A patch of short strands and loops, with a little hydrophobic surface set among glutamates, lysines and amides, asks a binder to cover the nonpolar atoms while finding partners for the polar groups around them. That was the problem posed to an antibody Fv by the hypervirulence associated protein TUDOR domain-containing protein from leotiomyceta.

The target sequence: MPQYKEGQNVRYKPVGGPDSNTPESTGCIMSVLTEPGTQAGRNVDASESRPRYEIENQNTGKTTTIYEENILGTV

The starting Fv: VH: EVQLVESGGGLVKPGGSLKLSCAASGFPIDKYIMSWVRQSPEKRLEWVATIFKDGGYTYYPDSVKGRFTISRDNAKNTLYLQMSSLRSDDTAIYYCTRKPRRGFGLGYWGQGTILTVSS VL: DIVVTQSPKFMSTSAGDRVSITCKARQDVINNFNWYQQKPGQSPKLLIYRVSNRYTGVPDRFTGSGSGTDFTLTISSVQSEDVADYFCQQRHNMRLTFGAGTKLELK

This is the structural model for those sequences.
């Protein structure tokens, strides 16, 4: 079951795992998938146990897609 | 070219209901975040509803929650606002808006449709 | 929802003057802050998004600034076509609130 919903501002890591040295980003959740579908112009896999999030970066306005483990919390 | 055209406004008595429409062209309505914003006679702007792309998740402020419902018909490319239990302070111009592809804010606005709630 | 206080309510100025409009949010909005212009008889138009980014077609004389809770729209040299109402708006967690507006007139 997804922990986050559309419209929430979150801290996240756009690449690498949650424990990587990649700097945090902030952004807004634009869509949530719990089954395979399209996010950020890509076909992605998703399930209820591993939901996937489309996030618009707060500073650049660019969209990416990540799994829930890369979301570090709400802000 | 993006166009948004609202309709369905009118005069309604307190406690009444009305459904507004926004005909969209130049983009598929289910691929963009869309909102309704109203402007009172005193010129104050108030956000009243948002519908998210694809799955259609919705948000409302407390002032209208439970009374207003935002929805869309993808086949007609039309956004709706169903309003019920109307009050005099719902009197306003109602604008249909769309978020730009990139960036934040309400980048596209229709011309508005007028709702008057009066005895 | 996050209250935004906008000032001044009314501004009368001369063409060529530099003017500033301020807004204060009651809590940090993490740069989810925008400005709109509404000319007489028209719908609002997006002017500045994400604090300081000019939207398409917005002249360089419009500058947005600020951080945290305090935000400013500055017009460096007011033109006659800038006669309008100006509104600020926060968008934190997609729950939008607007300032009460500033009416700009020329003397």

Every structure and every statement about binding here came from computational prediction, not measurement. Binder residues carry H: or L: for the heavy or light chain, and target residues have no prefix. Numbering is sequential along each chain rather than by an antibody scheme.

In round 1, H:Y57T/L:I30G ranked far worse than the start, which remained the working design. H:Y57 in CDR-H2 had rested against K5 and E6, while L:I30 in CDR-L1 had touched N9 and hydrogen-bonded to Q58 through its backbone. Both mutations removed packing surface, but the variant could not be placed reliably, and neither could be blamed alone.

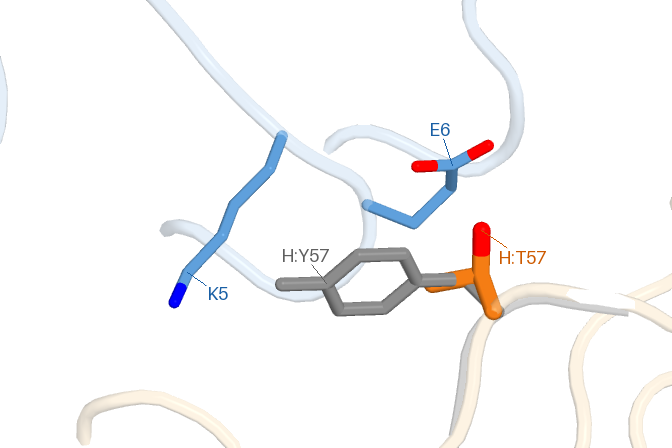
H:Y57T beside K5 and E6, overlaid on the earlier pose, with the old side chain gray, the new one orange and target residues blue. Here and below, any dashes link polar atoms that lie close in one sampled model; the text follows the consensus of the predictions, so the two can differ.

Round 2 tried H:K53Q/H:Y57H, both in CDR-H2, and came out far behind in the prediction. H:K53 had formed a salt bridge with E54, which neutral glutamine could not reproduce, and histidine offered K5 and E6 a smaller ring. The lost charge was a plausible cause, though no dependable pose emerged to show it.

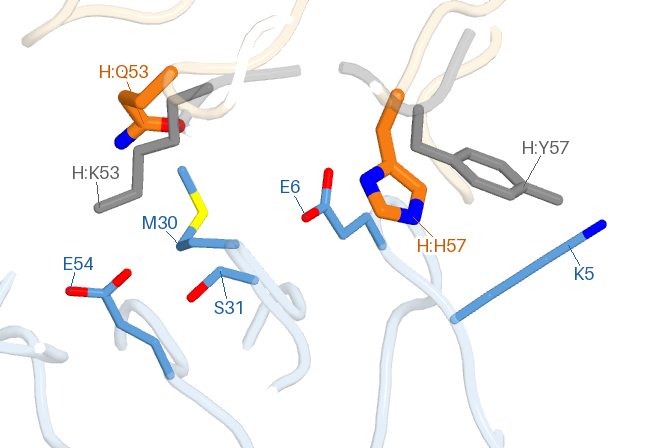
H:K53Q/H:Y57H with K5, E6, M30, S31 and E54.

H:Y59R/L:R91K, in round 3, was predicted to destabilize the complex severely. H:Y59 in CDR-H2 had lain across K5, E6 and G7 and hydrogen-bonded to the E6 backbone, whereas L:R91 in CDR-L3 had only grazed N9, C28 and Q58. The new contacts were uncertain, but the tyrosine seemed to have had more to lose.

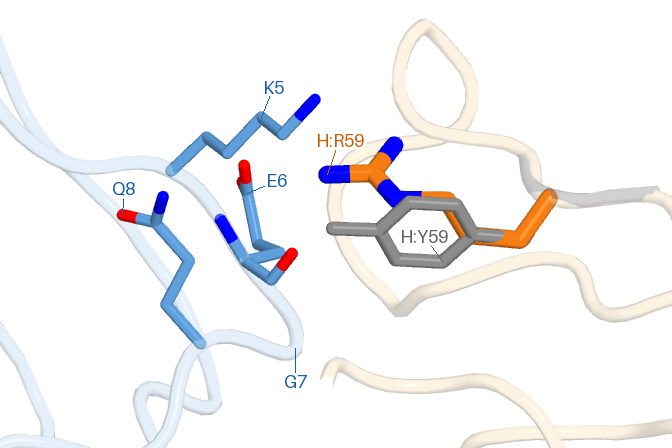
H:Y59R near K5, E6, G7 and Q8, overlaid on the earlier pose.

With H:Y57W/L:N93I, round 4 ranked worse. L:N93 in CDR-L3 had made reciprocal hydrogen bonds with N9, each side chain reaching the other's backbone. Isoleucine lacked the amide for this, and tryptophan added bulk beside K5 and E6. Either might have mattered, and the binding geometry was left unresolved.

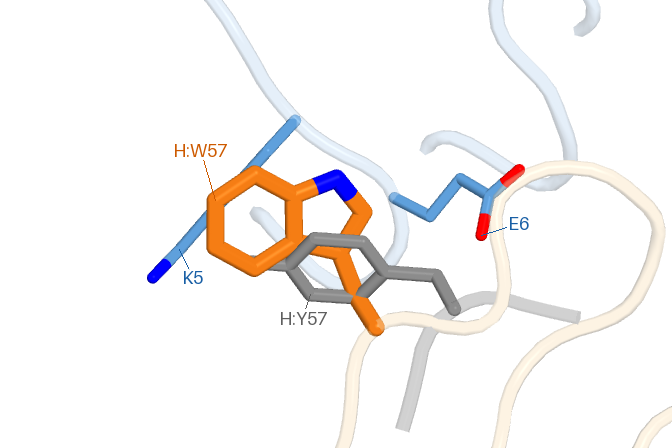
H:Y57W beside K5 and E6.

Round 5 introduced H:G103S/L:N32S, which came out ahead in the prediction and became the working design. In CDR-L1, L:N32 had hydrogen-bonded to Q58, and the shorter serine bonded to both Q58 and N9. In CDR-H3, H:G103 had brushed E56, and its replacement made no consistent contact. The added hydrogen bond may have helped, as may a less flexible CDR-H3, but the two mutations were not separated.

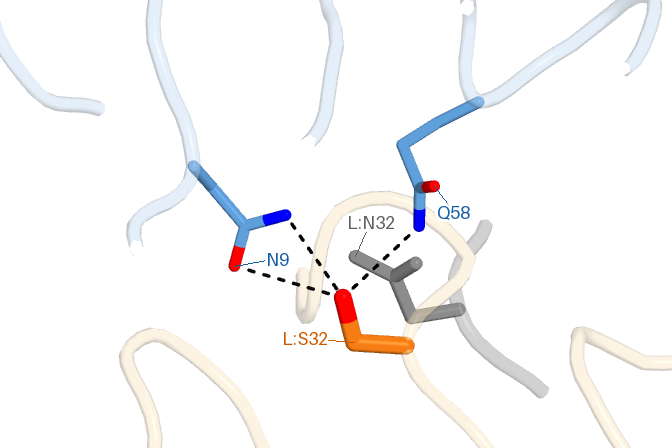
L:N32S with N9 and Q58.

H:Y57T returned alone in round 6, ranked better and was kept. The tyrosine by then packed only against K5, and threonine did likewise, so the contacts did not explain the gain. The result cast suspicion on L:I30G in round 1, although the background had since changed.

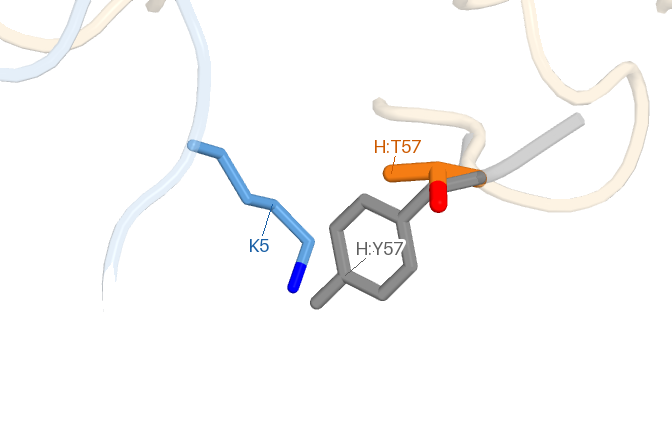
H:Y57T beside K5.

In round 7, the CDR-H3 mutation H:R102V was predicted to destabilize the complex. The arginine formed a salt bridge with E54 in the working design, whereas valine merely skimmed E56. The Fv shifted: H:K53 switched its salt bridge from E6 to E54, H:I33 left E6, H:F52 met G7, and H:T57 traded K5 for a hydrogen bond to E6. These gains apparently did not repay the losses.

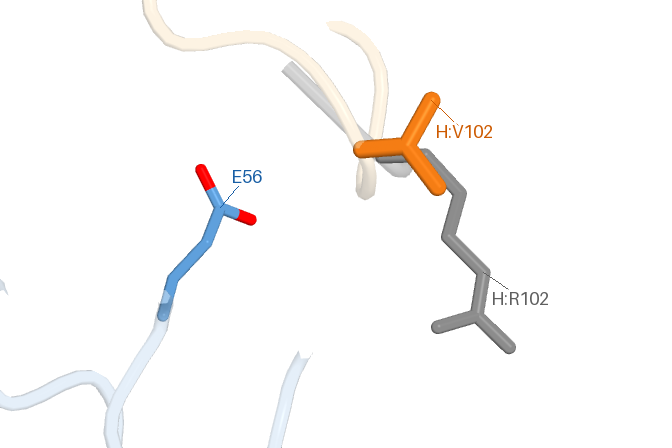
H:R102V near E56, with the old binder overlaid on the new pose.

Round 8 tested H:F104L, also in CDR-H3, and it ranked far worse. The phenyl ring had covered E6, G7, C28 and M30, including the site's hydrophobic patch, while leucine lay against E56 instead. The binder moved, again pairing H:K53 with E54, but also bringing H:D54 close to E6. Lost nonpolar packing and repulsion between those carboxylates probably both contributed.

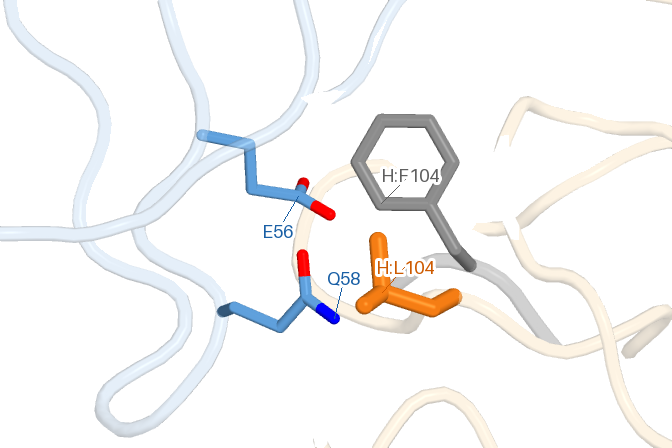
H:F104L near E56 and Q58, with the old binder overlaid on the new pose.

H:F104L/L:M94G, in round 9, was predicted to stabilize the complex, and both mutations were carried forward. L:M94 in CDR-L3 had leaned on G7, whereas glycine made a backbone-to-backbone hydrogen bond with it. In the rearranged interface, H:L104 sat against C28 and Q58, H:I33 and H:K53 moved from E6 to M30, and H:F52 reached G7.

Only L:M94G distinguished this variant from that of round 8, so it accounted for the reversal, at least alongside leucine. Removing the side chain probably let the two main chains approach and the Fv settle differently. Whether leucine itself improved on phenylalanine in this setting went untested.

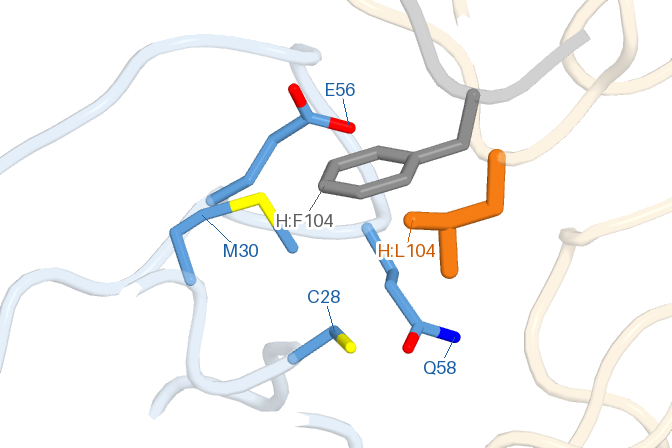
H:F104L among C28, M30, E56 and Q58, with the old binder overlaid on the new pose.

Round 10 brought H:F52M in CDR-H2, which fell behind in the prediction. Methionine packed against E6 and G7 as the ring had, but the neighbouring hydrogen bonds changed. H:G55 and H:T57 lost theirs to E6, and the backbones of H:K53 and H:D54 took over, putting the H:D54 carboxylate near that glutamate. The rigid ring may have supported a more favorable loop arrangement.

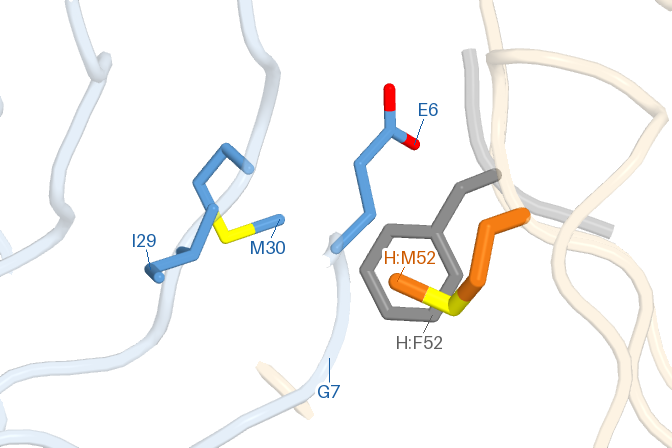
H:F52M with E6, G7, I29 and M30.

For H:F52K/L:N93H in round 11, the ranking was far worse. Lysine replaced the flat surface over E6 and G7 with a flexible, charged chain. Histidine replaced an amide that now hydrogen-bonded to the backbones of both N9 and V75. With no trustworthy pose, the cost could not be divided between them.

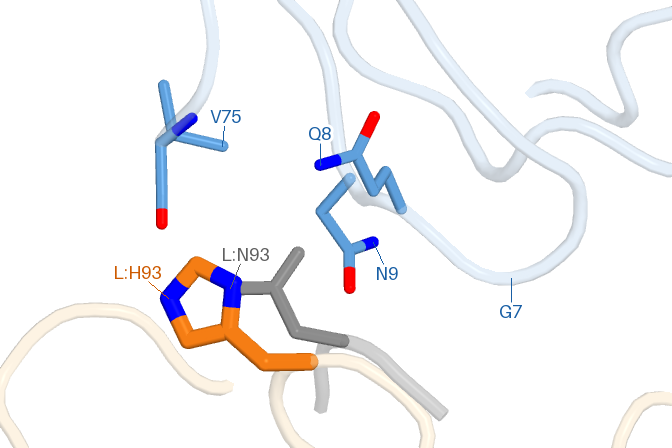
L:N93H near G7, Q8, N9 and V75, overlaid on the earlier pose.

L:S32P came out far behind in the prediction in round 12. The serine by then made only glancing contact with Q58, so little direct interaction was at stake, yet the variant found no well-defined placement. Proline restricts the backbone and removes its amide hydrogen, and it may have distorted CDR-L1, where L:I30 and L:N31 also engaged the target.

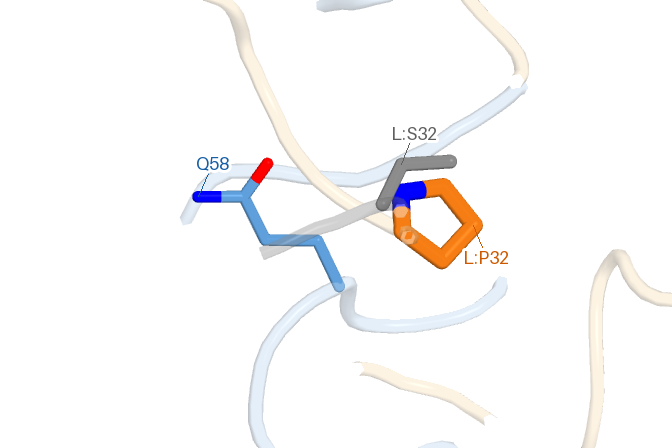
L:S32P beside Q58.

The round 13 mutation, H:K53E, was predicted to destabilize the complex greatly. The lysine had lain against M30 while pairing its charge with E54. Glutamate would have faced E54 with a like charge, a likely explanation even though the variant's own contacts could not be assigned. That reading also fitted round 2, where the positive charge had been removed.

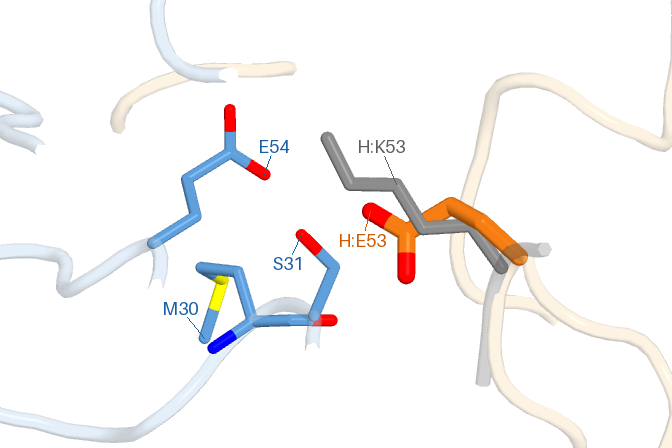
H:K53E near M30, S31 and E54, overlaid on the earlier pose.

Round 14 combined H:F52E/H:Y59T and ranked far worse. Both rings had covered E6 and G7, with the tyrosine also bonding to the E6 backbone. Threonine was probably too short to make that bond, and glutamate would have put another acid beside E6. The model gave no convincing arrangement in which to check either idea.

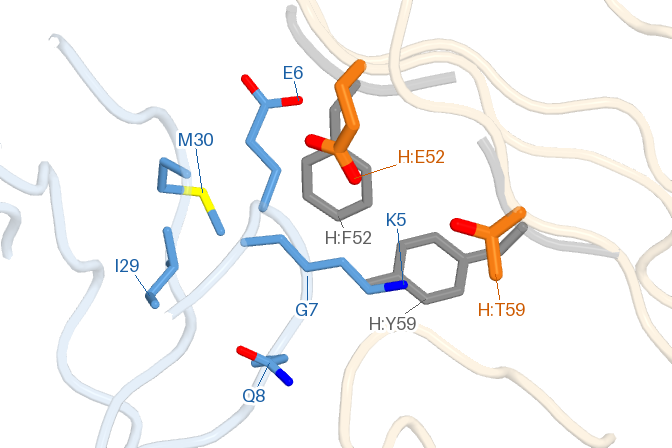
H:F52E/H:Y59T near K5 through Q8, I29 and M30, overlaid on the earlier pose.

In round 15, H:Y59F/L:G94L trailed far behind in the prediction. Phenylalanine kept the ring but lacked the hydroxyl that had reached the E6 backbone, and leucine added bulk where glycine had bonded to G7. Both could have disturbed recognition of the same stretch of main chain, but the pose was too uncertain to tell.

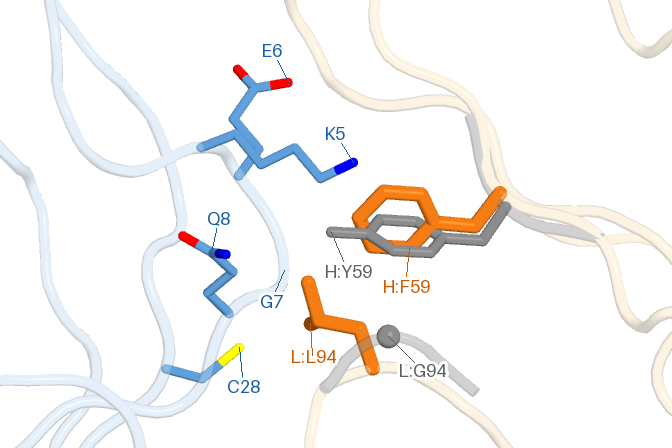
H:Y59F/L:G94L near K5 through Q8 and C28, overlaid on the earlier pose.

H:D54G/L:G94I ranked far worse in round 16. In CDR-H2, a faint contact with S31 gave way to an equally faint one with E6. In CDR-L3, isoleucine lost the backbone hydrogen bond and scarcely reached G7. H:F52 and L:H92 gained contacts, but H:S103 let go of E56, H:L104 of Q58 and L:I30 of T26. Given round 9, the branched side chain at L:94 was the likelier cause, though it was not tested alone.

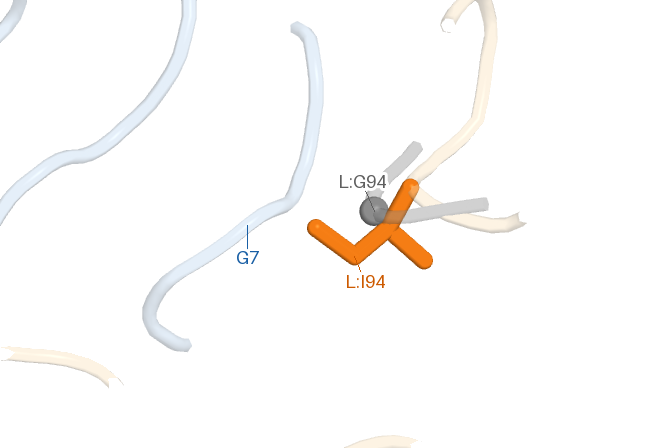
L:G94I beside G7.

The best design overall was the one from round 9, carrying H:Y57T/H:G103S/H:F104L/L:N32S/L:M94G. It ranked far better than the start, and its interface was predicted with confidence.

Its sequence: VH: EVQLVESGGGLVKPGGSLKLSCAASGFPIDKYIMSWVRQSPEKRLEWVATIFKDGGTTYYPDSVKGRFTISRDNAKNTLYLQMSSLRSDDTAIYYCTRKPRRSLGLGYWGQGTILTVSS VL: DIVVTQSPKFMSTSAGDRVSITCKARQDVINSFNWYQQKPGQSPKLLIYRVSNRYTGVPDRFTGSGSGTDFTLTISSVQSEDVADYFCQQRHNGRLTFGAGTKLELK

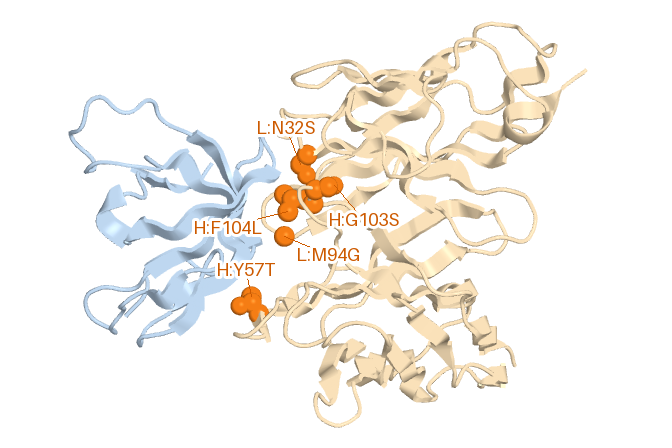
The whole final complex, with the target pale blue, the binder pale orange and the side chains that differ from the start as orange spheres.

The predictions favored a binder that hydrogen-bonded to this target's exposed main chain. Around E6 and G7, that meant an aromatic ring at H:52, tyrosine at H:59, a small hydroxyl-bearing residue at H:57 and glycine at L:94. L:H92 and the amide of L:N93 continued the network to N9 and V75, and L:R50 reached the backbones of N59 and T60. The hydrophobic patch at C28 and M30 was covered by H:I33 and a nonpolar side chain at H:104, where leucine came out ahead only together with L:G94. Beside it, the predictions favored positive charge, with H:K53 facing E54 and H:K99, which was never varied, facing E56. Arginine was also preferred to valine at H:102.

They disfavored acids facing E54 or E6, proline at L:32, and variants that put bulk back at L:94 or gave up H:Y59 or L:N93, although the evidence at those three positions came from paired mutations.